# Reshaping a minibinder against an Erwiniaceae DUF7480 protein

The target was a DUF7480 domain-containing protein from Erwiniaceae, possibly a single domain of it, and the binder had 69 residues. All structures were computed, and outcomes reflect predicted interface quality rather than measured affinity.

Target sequence: MKKIVFLLPCILLAACQSQRPVSPDLQAQAAVINNQLCVKINPQGDEKVRSIFIYEGNNTGGGMMKEFYPQPQVSSNDCLPAPPYTYQSGKTYTWKIDLQSAQRLEKGDYPSTRIFTARFTWKQDGVTTSLGQDSP

Starting design: MVLDIVEVKYEDGGRYRLLLEDDDGNEYKAFAFEDDDDYYLFIDGRAFQLSEEEYDRLNREIQAKLDNQ

Predicted starting complex, target first:
Amino acid sequence: MKKIVFLLPCILLAACQSQRPVSPDLQAQAAVINNQLCVKINPQGDEKVRSIFIYEGNNTGGGMMKEFYPQPQVSSNDCLPAPPYTYQSGKTYTWKIDLQSAQRLEKGDYPSTRIFTARFTWKQDGVTTSLGQDSP
Amino acid sequence: MVLDIVEVKYEDGGRYRLLLEDDDGNEYKAFAFEDDDDYYLFIDGRAFQLSEEEYDRLNREIQAKLDNQ
């Protein structure tokens, strides 16, 4: 059997279930403010931004991840720090924002993270959020 | 390409930091995680979308490596 990290053809034979901690999928808000994309989230406690993952359409292949060091602290009134990314008119994009609490991590309170999602279509004069029934 | 897992470190929130190696000995920094029902692998900052079956197999290899380090 081939040992390919992402290409393993393990079909139904992988009956061994592994539990992976996951964060709930929460909604972030995307808008254009002063001709700039602004994405906001609702942090709790001491949460800081660990990473932002951006991809186009429904295929995450080719997406980009920005990991932050040091992790910036943000408020619900702030636009998130925007990773460098080029948007094309008429295309739909997804941001996955990982917030991490250093206090929870230090105490061993897992998961110490929450994930926010924003999904939007980029247009010449702003964004249109895909707020229909396809947002959690 | 065939990549072996040389080293694994668990990072909270379902992330596994990986060191991968090909048959020529070239090393690649990667990590894997699950978010909701989506499975992700990042190699040198590039995302690869995985099926659930592919991620479960990857996770089995990750856990085996963790047990043997």

The binder initially met the target through its strands. Its Phe31, Phe33 and Phe42 gathered around target Met65, while its Ala47 paired backbones with target Gly62. Binder Asp12 hydrogen-bonded to target Arg50 and Ser112, and binder Arg15 formed salt bridges with target Glu67 and Asp98.

Each variant carried binder substitutions made on the incumbent, the best design so far, and was compared with it.

## 1. Asp12 to Leu, Leu41 to Phe

This variant came out far behind in the prediction and could not be placed reliably. Leucine cannot reproduce aspartate's side-chain hydrogen bonding to target Ser112, a plausible cause, although the substitution at noncontacting position 41 may have contributed.

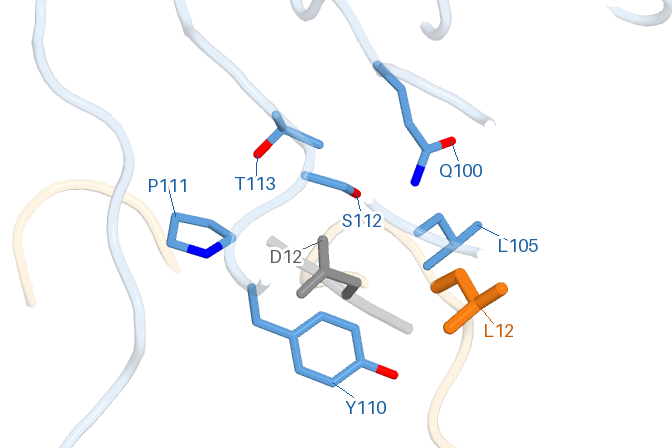
Asp12 to Leu near target Tyr110, Pro111 and Ser112, with the old side chain gray, the new one orange and target residues blue. Dashes in these pictures mark polar contacts in a single prediction; some don't hold up in repeat predictions, and the text doesn't count them.

## 2. Gly13 to Ala, Gly45 to Ser

The pair fell far behind, with an uncertain pose. Binder Gly13 had grazed target Arg50 and Thr113, and binder Gly45 target Gly63 through Met65. These loops may need glycine's small size or backbone freedom.

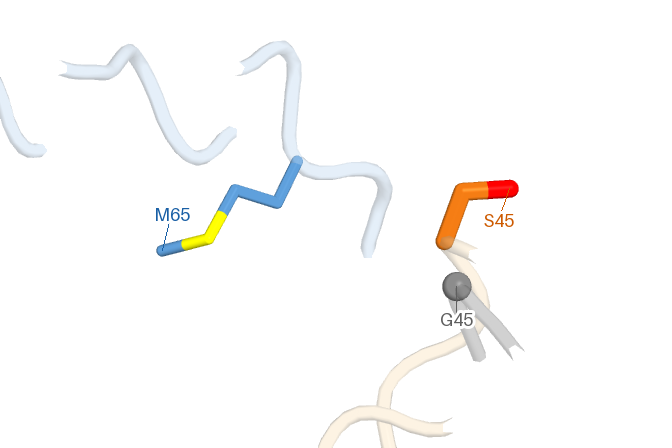
Gly45 to Ser beside target Met65.

## 3. Glu54 to Phe, Arg57 to Ile

These substitutions came out behind the starting design. No dependable pose emerged, and since neither original helix residue had steadily touched the target, the contacts do not explain why.

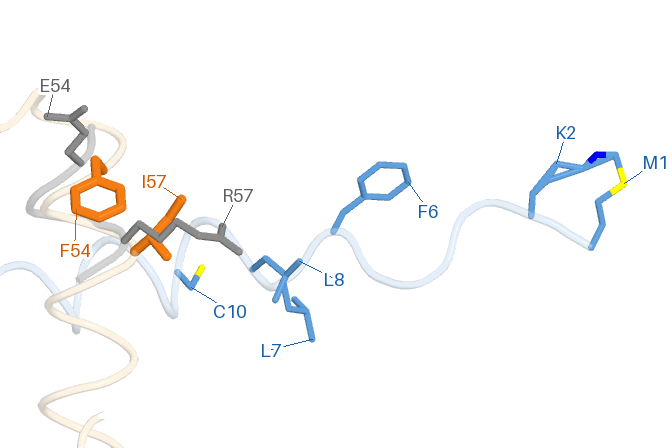
Arg57 to Ile and Glu54 to Phe, with target Phe6, Leu7 and Leu8.

## 4. Gln49 to Asp

Aspartate came out ahead in the prediction and entered the incumbent. Glutamine had only brushed the target's Asn59 to Gly61 loop, whereas the shorter side chain hydrogen-bonded to target Asn59. The binder shifted, gaining backbone bonds from its Leu41 to that loop and a salt bridge from its Lys29 to target Glu67, while its Ala47 lost contacts. Better engagement of the loop probably helped.

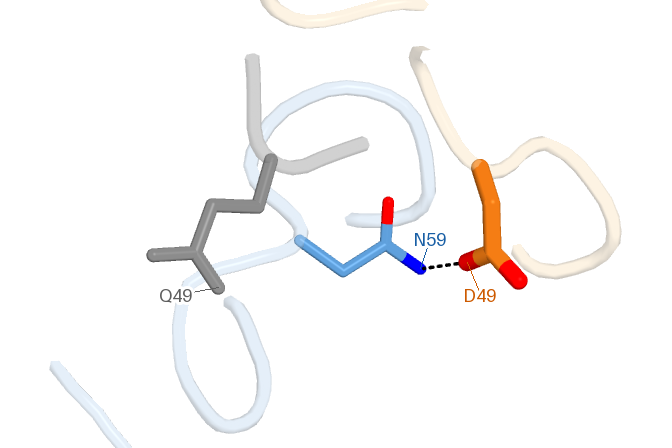
Gln49 to Asp beside target Asn59.

## 5. Tyr40 to Phe, Phe42 to Val

This variant moved ahead and became the incumbent. Binder Tyr40 had lacked steady contact in the preceding pose, but phenylalanine lay against target Phe53 and Thr60. The smaller Val42 kept only target Met65 among its predecessor's partners. As the binder resettled, its Gly45 and Ala47 formed backbone hydrogen bonds with target Met65 and Gly62, respectively. Redistributing bulk may have let the backbones approach, though neither substitution was tested alone.

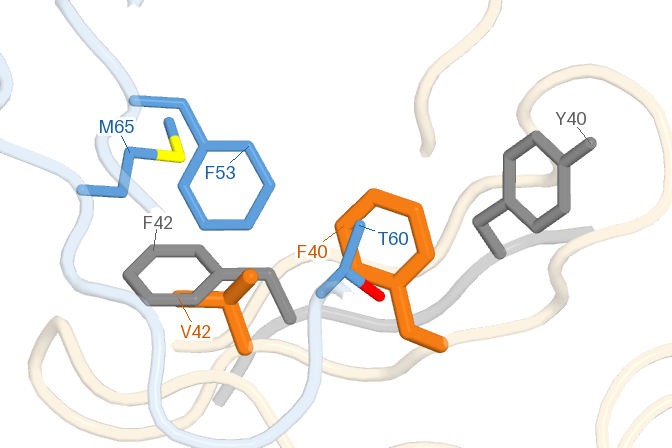
Phe42 to Val and Tyr40 to Phe, with target Phe53, Thr60 and Met65.

## 6. Ala47 to Lys, Asp49 to Ile

The prediction put this pair far behind, without a trustworthy placement. Binder Ala47 had nestled against target Phe53 and Gly63, where lysine may not fit. Isoleucine also removed the carboxylate that had hydrogen-bonded to target Thr60 and Gly61.

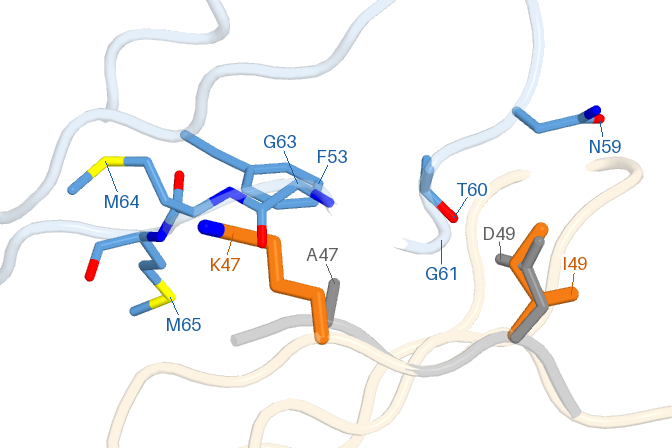
Ala47 to Lys and Asp49 to Ile, with target Phe53, Thr60, Gly61 and Gly63.

## 7. Asp12 to Gln, Gly45 to Leu

The variant finished far behind, its position unresolved. Glutamine is longer than aspartate and neutral, so it may have fitted poorly at target Ser112. Leucine could equally have disturbed the backbone bond between binder Gly45 and target Met65.

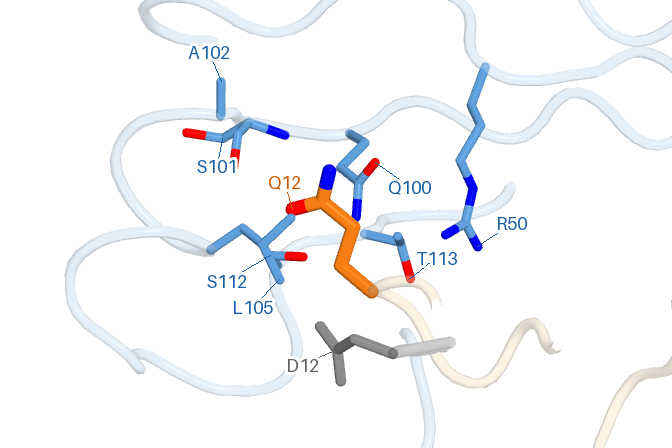
Asp12 to Gln near target Arg50, Leu105 and Ser112.

## 8. Arg15 to Trp, Phe40 to Ser

Together these landed far behind and gave no reliable pose. Tryptophan could not replace arginine's salt bridge to target Glu67, and serine lacked the ring that had covered target Phe53 and Thr60. Either loss might have sufficed.

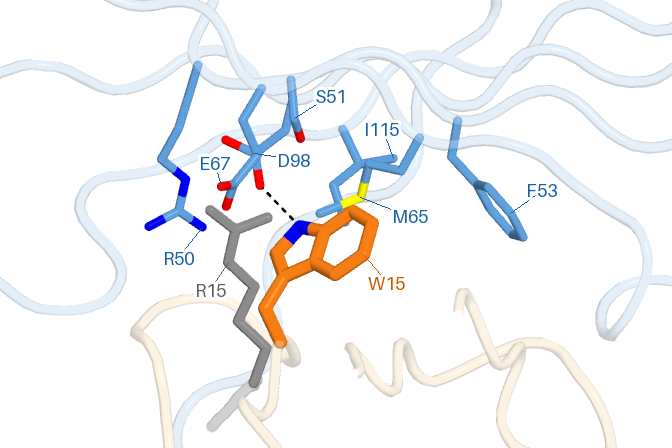
Arg15 to Trp among target Arg50, Ser51, Glu67 and Asp98.

## 9. Asp12 to Arg, Phe40 to Tyr

This combination trailed far behind, with its docking in doubt. Arginine put a long, positive side chain near target Arg50, where aspartate had supplied compact hydrogen-bond acceptors for target Ser112. That seems the larger disturbance, but the restored hydroxyl at position 40 cannot be excluded.

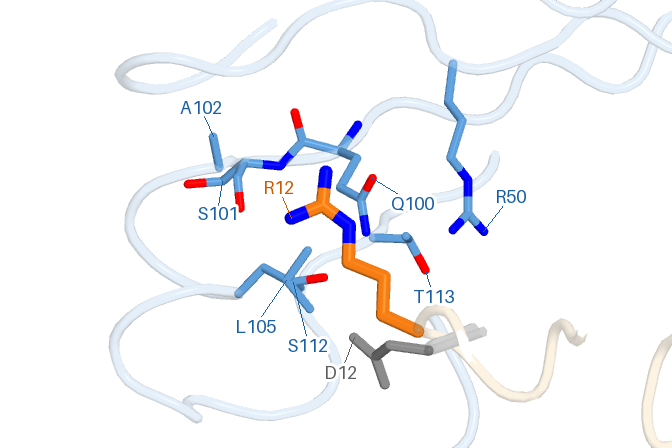
Asp12 to Arg near target Arg50, Gln100 and Ser112.

## 10. Asp35 to Thr

On its own, threonine came out behind. It exchanged a salt bridge to target Lys96 for packing against target Ile115. The binder shifted, gaining hydrogen bonds to target Pro21 and Ser23 but losing those to target Arg20 and Met65, apparently a poor trade.

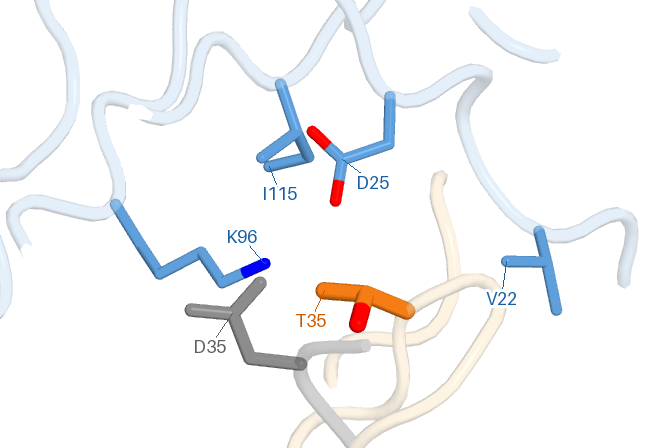
Asp35 to Thr with target Lys96 and Ile115.

## 11. Arg15 to Gln, Asp49 to Tyr

The incumbent stayed far ahead of this variant, which found no convincing pose. Glutamine lacked the charge to pair with target Glu67, while bulky tyrosine probably could not copy aspartate's bonds to target Thr60 and Gly61.

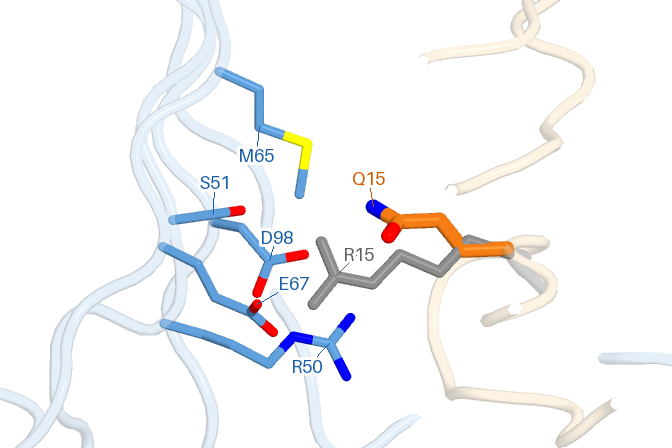
Arg15 to Gln near target Ser51, Glu67 and Asp98.

## 12. Arg15 to Leu, Asp36 to Glu, Gln63 to Glu

The trio came out far behind. In a shifted pose, leucine merely skimmed target Arg50, without arginine's bonds to target Ser51 and Glu67. Neither new glutamate made steady contact, leaving position 15 the likeliest cause.

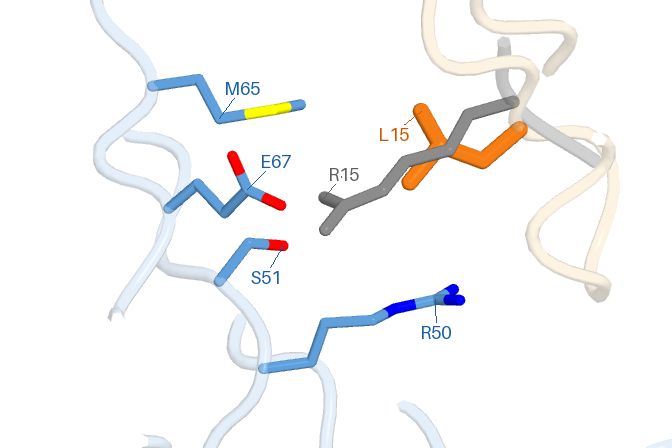
Arg15 to Leu with target Arg50, Ser51 and Glu67.

## 13. Tyr28 to His, Asp38 to Val

This pair came out ahead and was carried forward. Position 28 had no steady contact before or after, and valine gave up aspartate's faint touch on target Thr60. Binder Arg15 also lost its hydrogen bond to target Ser51, so the contacts leave the gain unexplained.

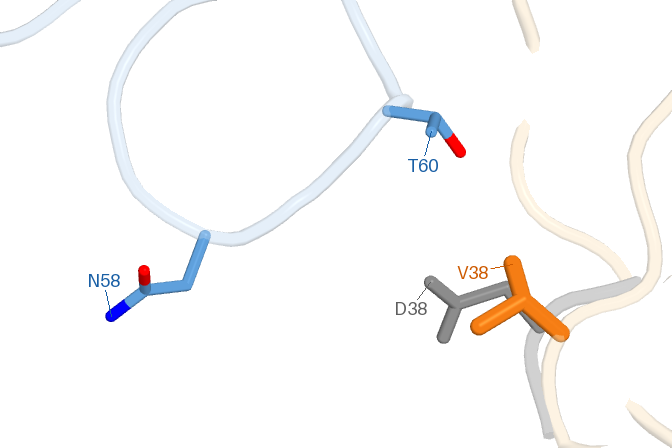
Asp38 to Val near target Asn58 and Thr60.

## 14. Arg15 to Leu, Glu52 to Asp, Gln63 to Glu

Against the new incumbent, this variant fell far behind. Leucine only grazed target Arg50 and Met65, and target Glu67 lost its salt bridges to binder positions 15 and 29. Both helix positions remained without steady contact, suggesting that the lost charge pairing mattered most.

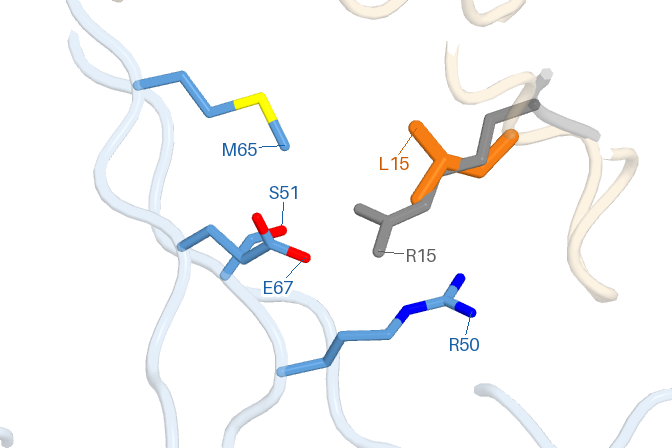
Arg15 to Leu beside target Arg50, Met65 and Glu67.

## 15. Arg15 to Leu, Phe31 to Ile, Lys65 to Val

These substitutions ended far behind in the prediction. Binder Ile31 preserved packing against target Met65 and Glu67, and binder Val65 made no steady contact. The shifted pose gained a salt bridge to target Lys96, which apparently could not offset losing those from binder Arg15 and Lys29 to target Glu67.

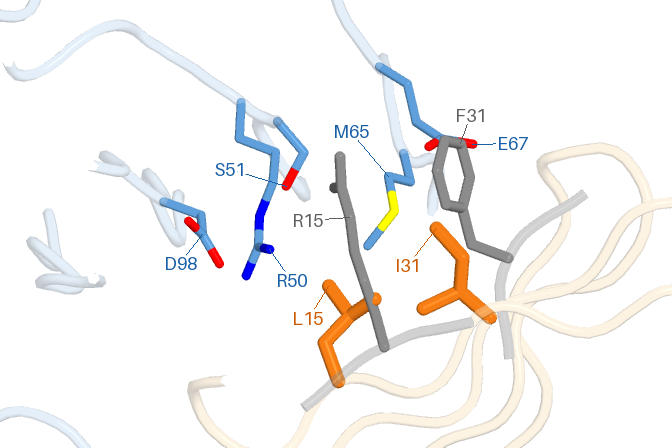
Arg15 to Leu and Phe31 to Ile, with target Arg50, Met65 and Glu67.

## 16. Arg15 to Leu, Asn59 to Ala

The result lay far behind, with no settled pose. Binder Asn59 had made no steady contact, so suspicion again fell on removing arginine's pairing with target Glu67, although that substitution was never isolated.

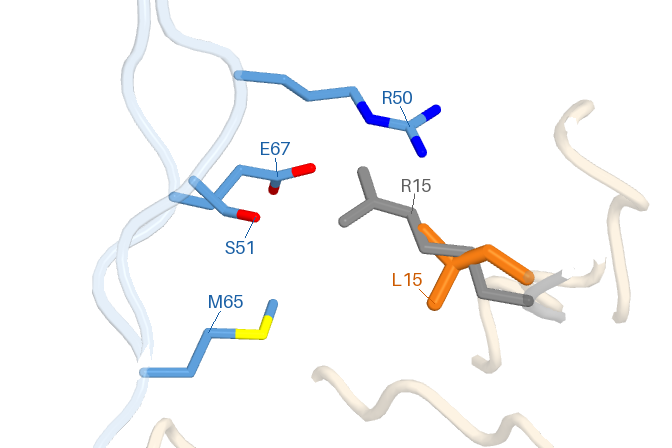
Arg15 to Leu amid target Arg50, Ser51, Met65 and Glu67.

## 17. Asp35 to Thr, Asp36 to Glu, Gln63 to Glu

This variant pulled ahead and replaced the incumbent, in which none of these positions had made steady contact. Binder Thr35 now rested on target Ile115, binder Glu36 reached target Pro24 and Asp25 despite the latter's like charge, and binder Glu63 formed a salt bridge with target Arg20. Binder Arg15 switched from target Glu67 to Asp98 and regained target Ser51.

All three substitutions had appeared in losing variants. The glutamates had always accompanied Arg15 to Leu, which may have masked their value, while threonine's effect may depend on its neighbours.

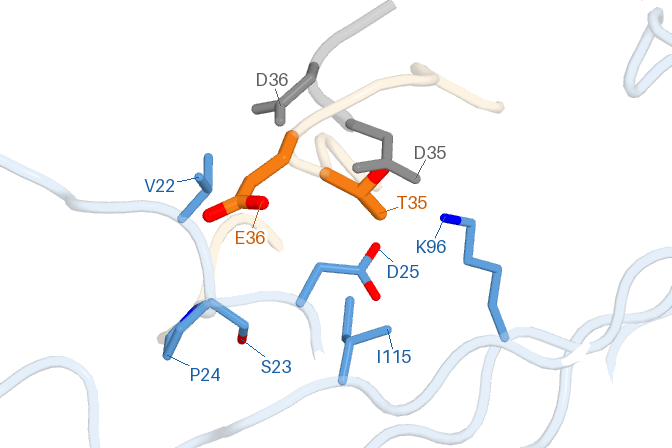
Asp36 to Glu and Asp35 to Thr, with target Pro24, Asp25 and Ile115.

## 18. Glu36 to Gln, Asp49 to Glu

The pair came out far behind. Glutamine kept its packing, removed the like charge beside target Asp25 and added a hydrogen bond to target Ser23. Binder Glu49, however, lost the bond to target Gly61, and binder Arg15 lost its salt bridge to target Asp98. The extra methylene at position 49 was the more plausible problem.

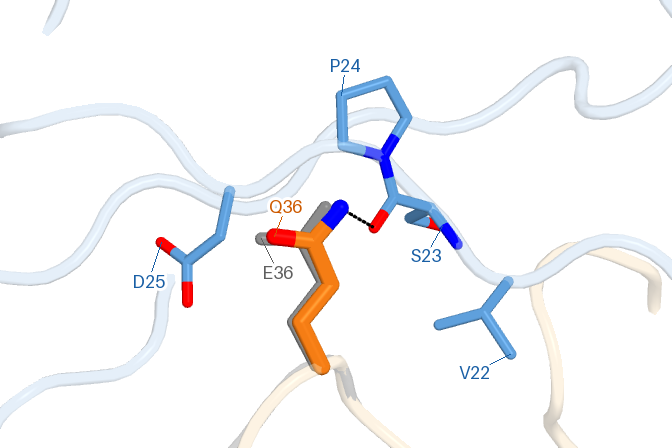
Glu36 to Gln beside target Ser23, Pro24 and Asp25.

## What this target wants from a binder

Variant 17 was the best overall, far ahead of the start in the prediction and with a confidently modelled interface. It carried His28, Thr35, Glu36, Val38, Phe40, Val42, Asp49 and Glu63.

Final design: MVLDIVEVKYEDGGRYRLLLEDDDGNEHKAFAFETEDVYFLVIDGRAFDLSEEEYDRLNREIEAKLDNQ

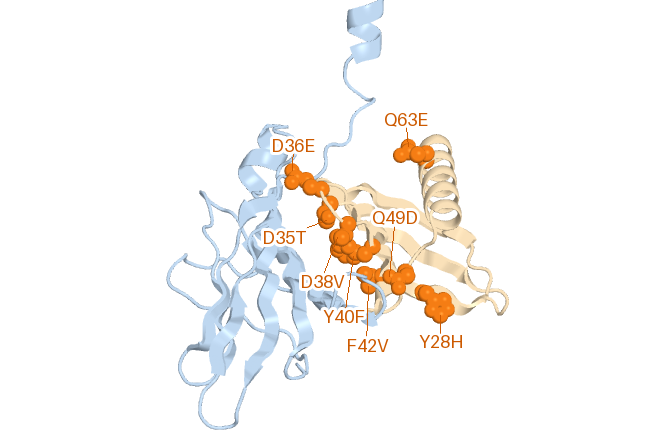
The final complex, with the target pale blue, the binder pale orange and side chains that differ from the start as orange spheres.

The predictions favored three polar anchors on the binder: Asp12 against target Ser112, Arg15 within reach of target Asp98 or Glu67, and a short Asp49 at the target's Asn59 to Gly61 loop. Over target Phe53 and Met65, they favored aromatic Phe40 with compact Val42, alongside small Gly45 and Ala47 for backbone pairing. At the rim, binder Thr35, Glu36 and Glu63 were favored as a set.

The predictions argued against removing the charge at position 15, replacing either anchoring aspartate, or enlarging positions 45 and 47. These warnings rest on combined substitutions, so each remains an inference.